Target, a nucleotidyltransferase: MRSDTERLRDILEAIENIEKYTKQGKQRFEQDELVYTWIVYHLQIIGEASSAMSKTFMENHLEIPWRDMIDFRNILVHEYFQIDSRIIWKVVTEELPNLKKMVLEILKKLHD

Starting minibinder, 66 residues: SSELERKVREAREFLARFEEAVRKKAEEEKGKGLSKNEIVSLVIEEMSAAEAVKLLKSQIIVAKNQ

Backbone model:
């Protein structure tokens, strides 16, 4: 069974995997189906790890938008025909940097 | 239920505001040869990420509840 700390590392790794391709620019994301698929896959990983996080851990770390990440994953899995790539791009470029910062700060406190 | 009816009403109101923003943007960009999809992209670019996610959720709610 994965611990909350291990799930938090899964979130960090997924963010880093997304960043490998967002740094290559919006046009690459819009034109390359493999880049789009890679990014969406790792957004799902983030939401799945958030969903599996203990309630106590989530209550102790309210700076992280757990519900938003879980809700977003549910859209990606169940409503994929409704997904607008322009919205995906805004989420990964405008929200993930702060999420990464919060995850790194929590992991640092856990001496990991 | 009344909670679902409220959610659908709020989603429709948000979409109406979005459609008006698109109409206004199309008038502002009149004569530049932009497609409707290009106009929609300009409106989305002006949104925050939170607003863009709300747009997506609103579209899903309306599509599912006609």
């Amino acid at each position: 069974m994965r611990s909350d700390t291990e799930r938090l590392r899964d979130i960090l790794e997924a963010i880093e995997n997304i960043e490998k391709y967002t740094k290559q620019g919006k046009q690459r994301f819009e034109q390359d189906e493999l880049v789009y698929t890679w990014i969406v896959y790792h957004l799902q990983i983030i939401g799945e790890a958030s969903s599996a996080m203990s309630k106590t851990f989530m209550e102790n770390h309210l700076e992280i938008p757990w519900r938003d990440m879980i809700d977003f994953r549910n859209i990606l899995v169940h409503e994929y025909f409704q997904i607008d790539s322009r919205i995906i791009w805004k989420v990964v470029t405008e929200e993930l940097p702060n999420l990464k910062k919060m995850v790194l700060e929590i992991l640092k406190k856990l001496h990991d | 239920s009344s909670e679902l009816e409220r959610k659908v009403r709020e989603a429709r109101e948000f979409l109406a505001r979005f459609e008006e923003a698109v109409r206004k943007k199309a008038e502002e960009e009149k004569g530049k040869g932009l497609s409707k999809n290009e106009i929609v992209s300009l409106v989305i670019e002006e949104m925050s990420a939170a607003e863009a996610v709300k747009l997506l959720k609103s579209q899903i709610i309306v599509a599912k509840n006609q």

The site was a largely helical face of the target, where hydrophobic residues such as Ile75 and Ile87 lay among charged ones, including Lys26, Asp71, Glu79, Arg86, Lys90 and Glu94. The binder met it with its second and third helices and the loop between them. All structures and binding effects here were computed, and none was tested by experiment.

## Mutant 1: V40D and K64P

Binder Val40 grazed target Arg86, and binder Lys64 formed a salt bridge with target Glu79. Replacing both was predicted to weaken binding greatly, and no reliable complex emerged. Proline removes the charge and can disrupt a helix, though Asp40 may share the blame.

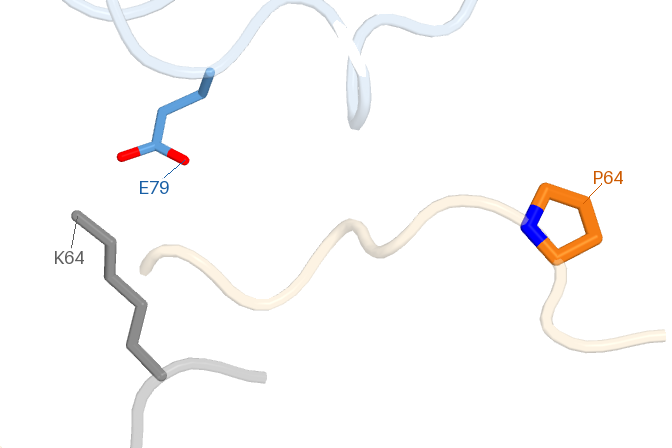
K64P overlaid on the earlier pose near target Glu79, with the old side chain gray, the new one orange and target residues blue. Only one of the repeated predictions is pictured each time, with dashes for its possible hydrogen bonds; the description keeps to bonds found in a majority of the models.

## Mutant 2: A52L

Ala52, in the binder's third helix, rested against target Ile87 and Lys90. Leucine was computed to be highly unfavorable, leaving the binder's placement uncertain. The space probably could not hold the larger side chain.

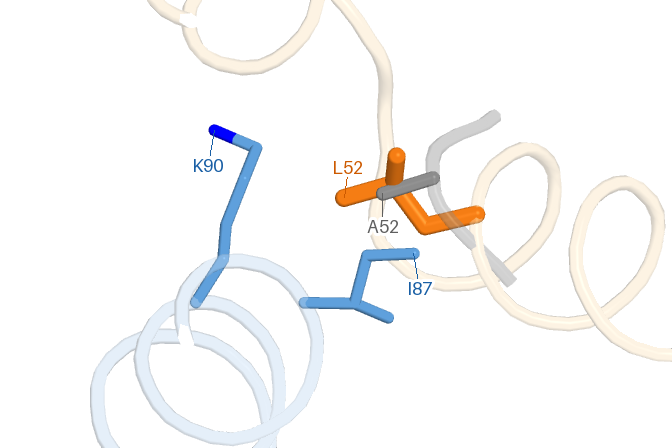
A52L beside target Ile87 and Lys90.

## Mutant 3: N37W and I60N

Binder Asn37 hydrogen-bonded to target Arg86, while binder Ile60 lay against target Ile75, Glu79 and Gln82. The pair was expected to reduce affinity sharply, and gave no dependable model. Losing either the polar contact or the hydrophobic packing could have been responsible.

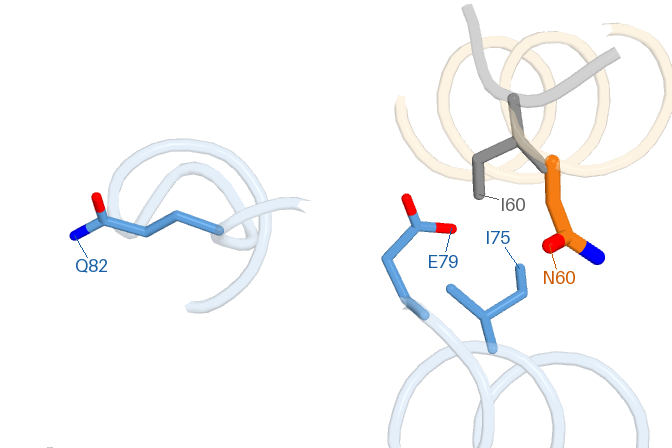
I60N with target Ile75, Glu79 and Gln82.

## Mutant 4: S41E and Q59R

Binder Ser41 hydrogen-bonded to target Arg86, and binder Gln59 had no lasting partner. This mutant was predicted to stabilize the complex greatly and became the working design.

Glu41 formed a salt bridge with target Lys26 and leaned on Arg86, while Arg59 paired with target Asp84. The new charge pairs apparently outweighed Arg59's proximity to the positive Arg86 and a lost backbone hydrogen bond at binder Asn37. Neither replacement was tried alone.

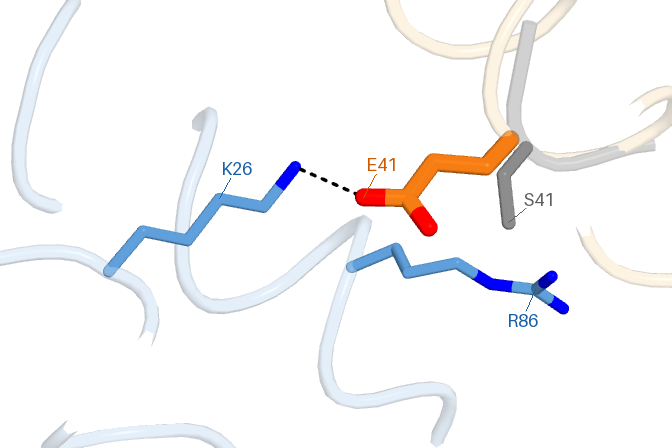
S41E with target Lys26 and Arg86.

## Mutant 5: S48H and L56F

The binder's loop residue Ser48 brushed target Lys90 and Glu94, and its Leu56 contacted target Ile75, Gln82 and Ile87. A large loss of affinity was expected, with no trustworthy binding mode. Either new ring may have crowded the interface.

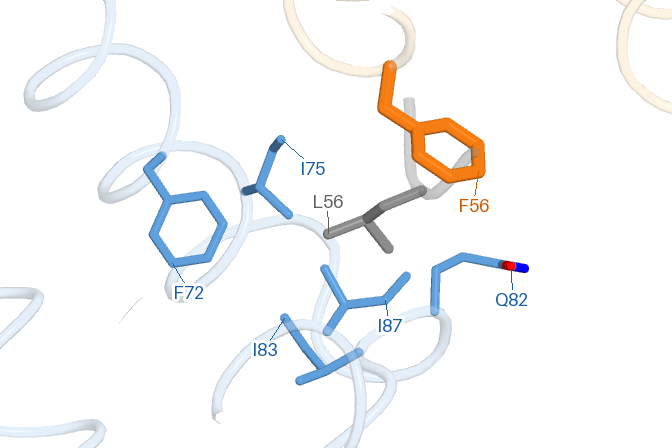
L56F overlaid on the earlier pose, among target Phe72, Ile75, Gln82, Ile83 and Ile87.

## Mutant 6: A49F

Ala49, early in the binder's third helix, touched target Glu95 and made a backbone hydrogen bond with Glu94. Phenylalanine was computed to be favorable and was carried forward.

The ring reached target Pro65, Asp68, Met69, Phe72, Val91 and Glu95, probably filling a largely hydrophobic pocket that alanine had left empty. Contacts shifted elsewhere too: binder Val40, Ile44 and Val53 gained packing against target Arg86, Ile87 and Phe72, respectively, while binder Glu45 lost its salt bridge to target Lys26.

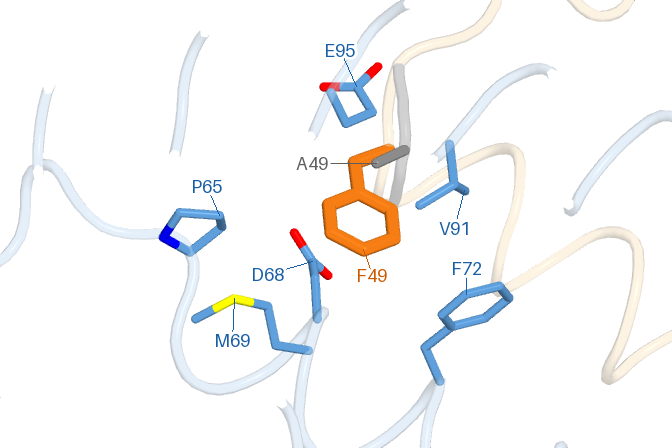
A49F among target Pro65, Asp68, Met69, Phe72, Val91 and Glu95, with the old binder overlaid on the new pose.

## Mutant 7: E41I and L56N

Binder Glu41 paired with target Lys26 and lay near Glu30 and Arg86; binder Leu56 sat against target Phe72, Ile75 and Ile87. The replacements were predicted to destabilize the complex severely, and the binder could not be placed reliably. Removing the salt bridge, putting a short polar group among hydrophobic residues, or both might explain this.

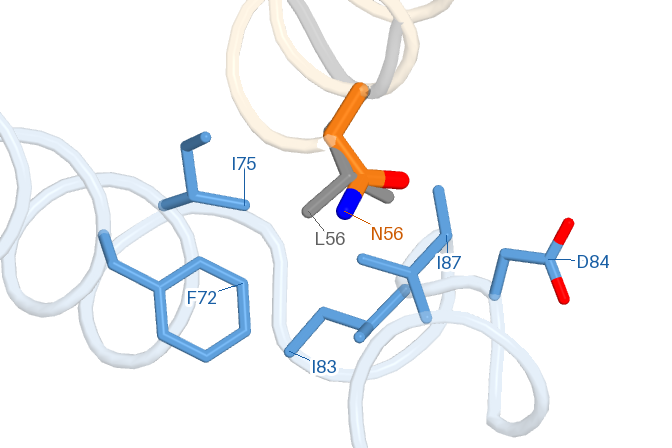
L56N with target Phe72, Ile75, Ile83, Asp84 and Ile87.

## Mutant 8: L56R and K57Y

Binder Leu56 covered target Phe72, Ile75 and Ile87, and neighboring Lys57 formed a salt bridge with target Asp71. The combination was computed to be very unfavorable and yielded no credible complex. It plausibly buried a charge while also giving up an ion pair.

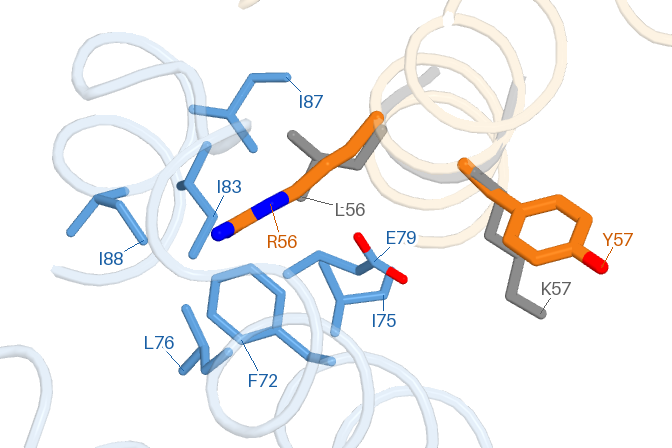
L56R and K57Y overlaid on the earlier pose, near target Phe72, Ile75, Glu79 and Ile87.

## Mutant 9: A52E

Binder Ala52 now touched only target Lys90. Glutamate was predicted to weaken binding. It reached target Ile87 and formed a salt bridge with Lys90, but approached the like-charged Glu95, and binder Ile44 and Glu45 lost their backbone hydrogen bonds to Lys90. The new ion pair seemingly did not repay that disturbance.

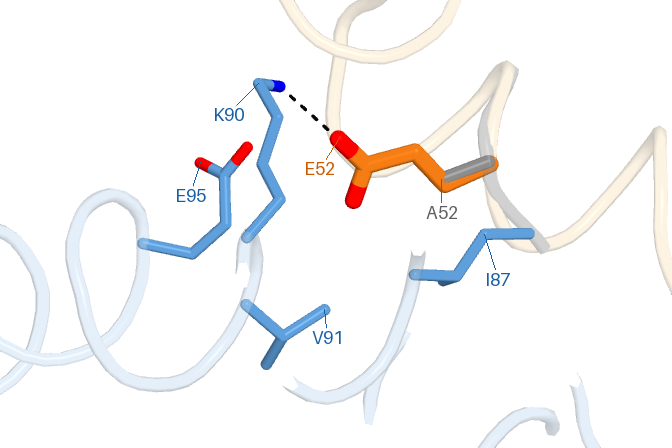
A52E with target Ile87, Lys90, Val91 and Glu95.

## Mutant 10: K24A and V40R

Lys24, in the binder's first helix, made no steady target contact, whereas binder Val40 rested on target Arg86. The mutant was expected to reduce affinity substantially. Arg40 put a positive charge against Arg86, and binder Ile44 lost its backbone hydrogen bond to target Lys90. Repulsion was the likelier cause, although Ala24, still clear of the target, could have affected the fold.

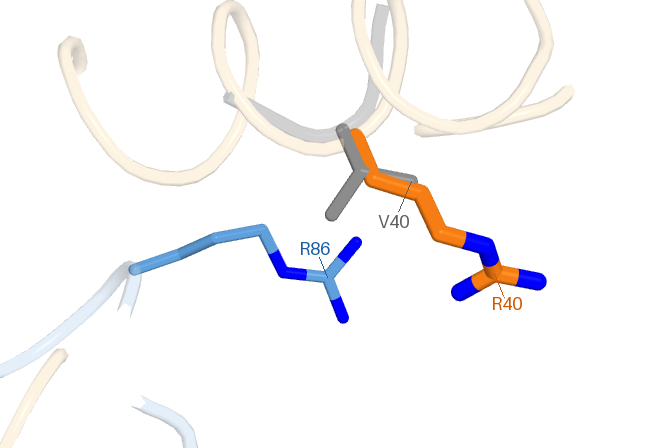
V40R beside target Arg86.

## Mutant 11: F49Y and V53I

Binder Phe49 occupied the pocket, and both it and binder Val53 touched target Phe72. These conservative replacements were predicted to destabilize the complex markedly. Tyr49 kept the pocket contacts except Phe72, which Ile53 still touched. A poorly accommodated hydroxyl or extra bulk was possible, but the contacts did not explain so large an effect.

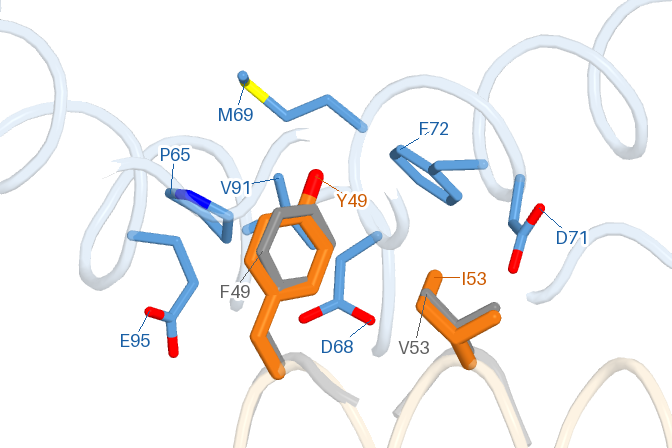
F49Y and V53I with target Pro65, Asp68, Met69, Asp71, Phe72, Val91 and Glu95.

## Mutant 12: E45K and L56Q

Binder Glu45 made a backbone hydrogen bond with target Lys90, and binder Leu56 lay against target Phe72, Ile75 and Ile87. The pair was predicted to strengthen binding, so both replacements entered the working design.

Lys45 kept the hydrogen bond and added a salt bridge to target Glu94. Gln56 nestled against target Ile75, Ile83 and Ile87 and hydrogen-bonded to the backbone of Gln82 and Asp84. Its length apparently let it combine packing with polar bonding, though either replacement could have supplied the gain.

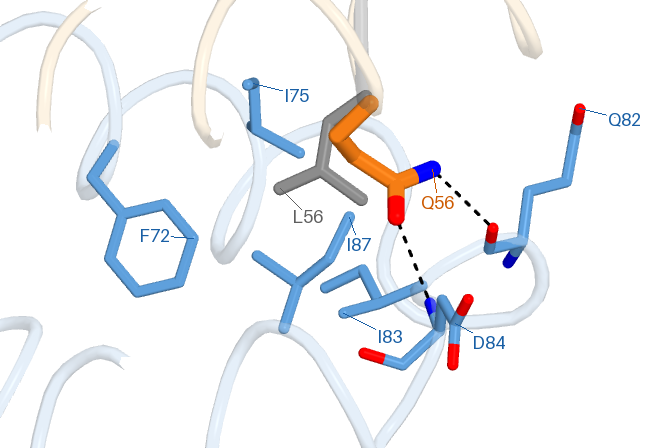
L56Q with target Phe72, Ile75, Gln82, Ile83, Asp84 and Ile87.

## Mutant 13: A52T

Binder Ala52 still rested on target Lys90. Threonine was computed to be unfavorable. It touched target Ile87 instead, and binder Ile44 lost its packing against target Arg86 and Ile87. As with leucine and glutamate, added size seemed to disturb a close fit.

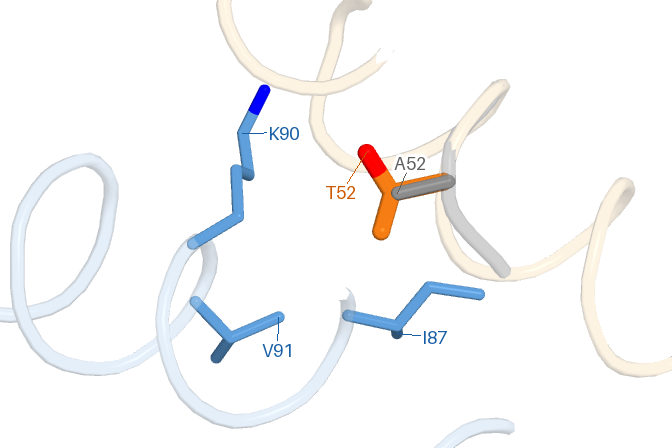
A52T with target Ile87, Lys90 and Val91.

## Mutant 14: L55R

Leu55, in the binder's third helix, contacted target Ile87. Arginine was predicted to weaken binding considerably. It formed a salt bridge with target Asp84, close to the positive Arg86, while binder Arg59 lost its own bridge to Asp84 and binder Gln56 lost contact with target Ile87. The mutant apparently sacrificed hydrophobic packing merely to swap one ion pair for another.

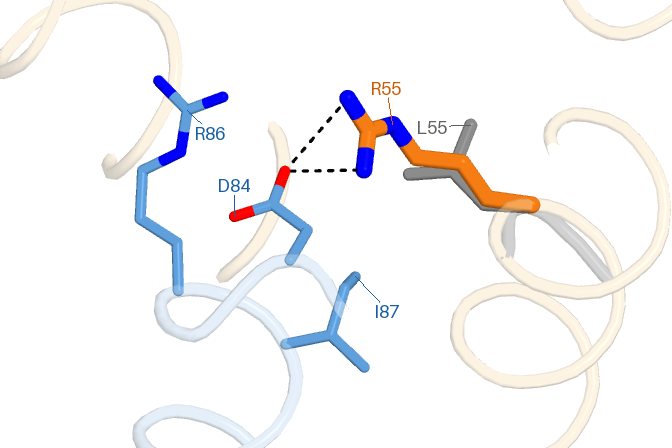
L55R with target Asp84, Arg86 and Ile87.

## Mutant 15: F49G

Binder Phe49 lay in the pocket lined by target Pro65, Met69, Phe72 and Val91. Glycine was expected to reduce affinity drastically, and no convincing arrangement was found. It presumably emptied the pocket and may also have loosened the helix.

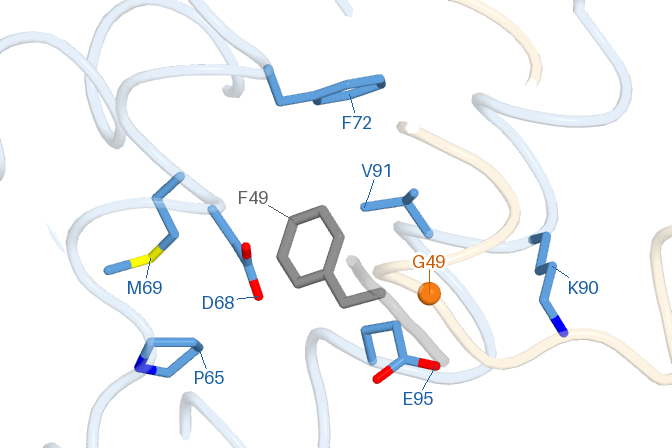
F49G with target Pro65, Asp68, Met69, Phe72, Lys90, Val91 and Glu95.

## Mutant 16: Q56A and A63R

Binder Gln56 touched target Ile75, Ile83 and Ile87 and bonded to the target backbone; binder Ala63 skimmed target Gln82. The mutant was computed to be roughly neutral and was not adopted. Ala56 retained only the Ile75 and Ile83 contacts, and Arg63 hardly reached Gln82. This suggested that the hydrogen bonds of Gln56 were dispensable, unless Arg63 compensated.

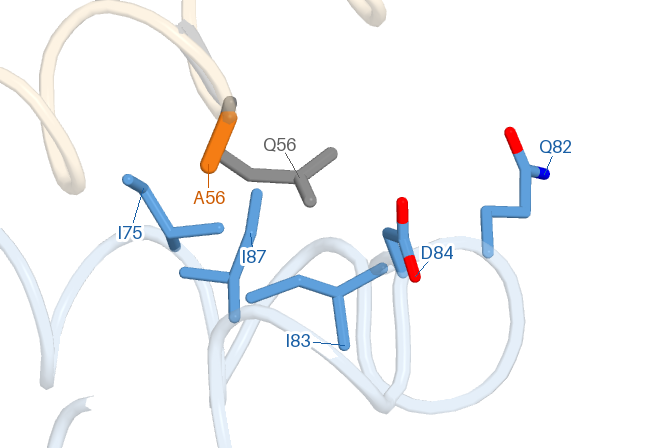
Q56A with target Ile75, Gln82, Ile83, Asp84 and Ile87.

## Mutant 17: I44L and A63R

Binder Ile44 lay across target Arg86, Ile87 and Lys90, and binder Ala63 was just within reach of target Gln82. Predicted binding was essentially unchanged, and the working design stayed. Leu44 preserved the packing and added a backbone hydrogen bond to Lys90, while Arg63 hydrogen-bonded to Gln82. Binder Lys45, however, lost its bonds to target Lys90 and Glu94, perhaps canceling those gains.

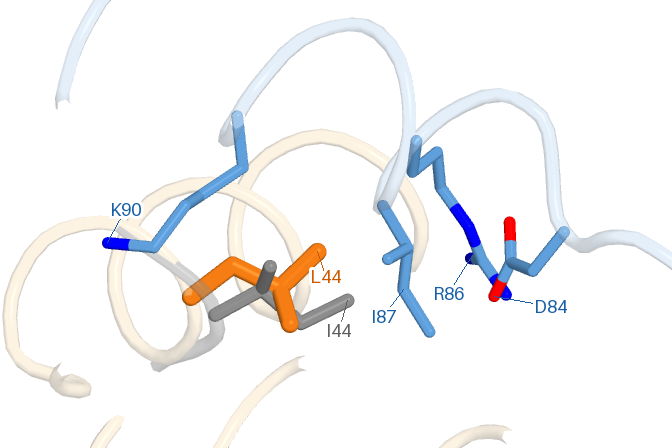
I44L with target Asp84, Arg86, Ile87 and Lys90.

## Mutant 18: E41S and F49H

Binder Glu41 paired with target Lys26, and binder Phe49 filled the pocket beside target Phe72. Replacing both was computed to be strongly unfavorable, leaving the complex poorly defined. Serine gave up the salt bridge and histidine brought a smaller, polar ring to the pocket; either could have been costly.

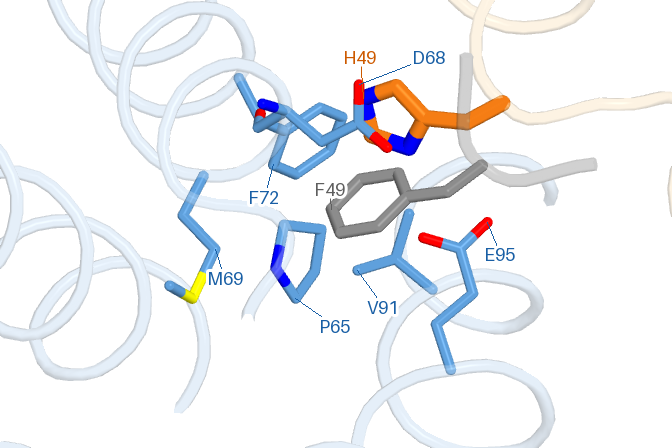
F49H with target Pro65, Asp68, Met69, Phe72, Val91 and Glu95.

## What the predictions favored

The best design was mutant 12, carrying S41E, E45K, A49F, L56Q and Q59R. Its interface was modeled with confidence, and it was predicted to bind far more strongly than the starting minibinder.

Final sequence: SSELERKVREAREFLARFEEAVRKKAEEEKGKGLSKNEIVELVIKEMSFAEAVKLQKSRIIVAKNQ

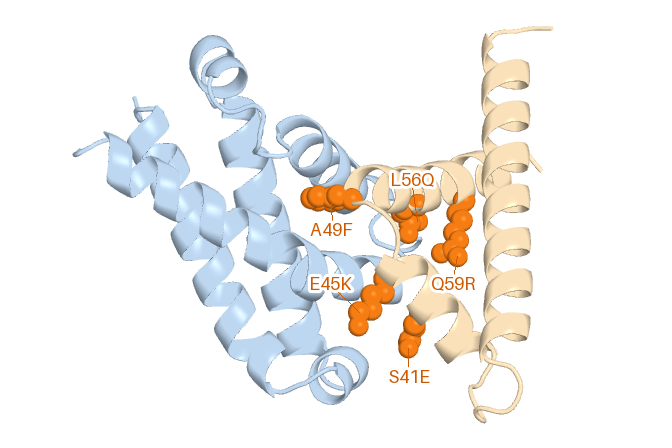
The final complex, with the target pale blue, the binder pale orange and side chains that differ from the start as orange spheres.

The clearest preferences came from single replacements in the binder: phenylalanine at 49 for the pocket formed by target Pro65, Met69, Phe72 and Val91, a small alanine at 52 against target Lys90, and leucine rather than arginine at 55 over target Ile87. Binder position 44 accepted isoleucine or leucine. Position 56 accommodated leucine, glutamine or alanine, whereas phenylalanine, asparagine and arginine fared badly there, always alongside another replacement.

Around this core, the predictions favored complementary charges, although none was tested alone: binder Glu41, Lys45, Lys57, Arg59 and Lys64 faced target Lys26, Glu94, Asp71, Asp84 and Glu79, respectively. They argued against enlarging binder residue 52, emptying the pocket at 49, and adding salt bridges at the expense of existing packing or backbone bonds. More tentatively, they discouraged polar rings at 49 and charged side chains at 40.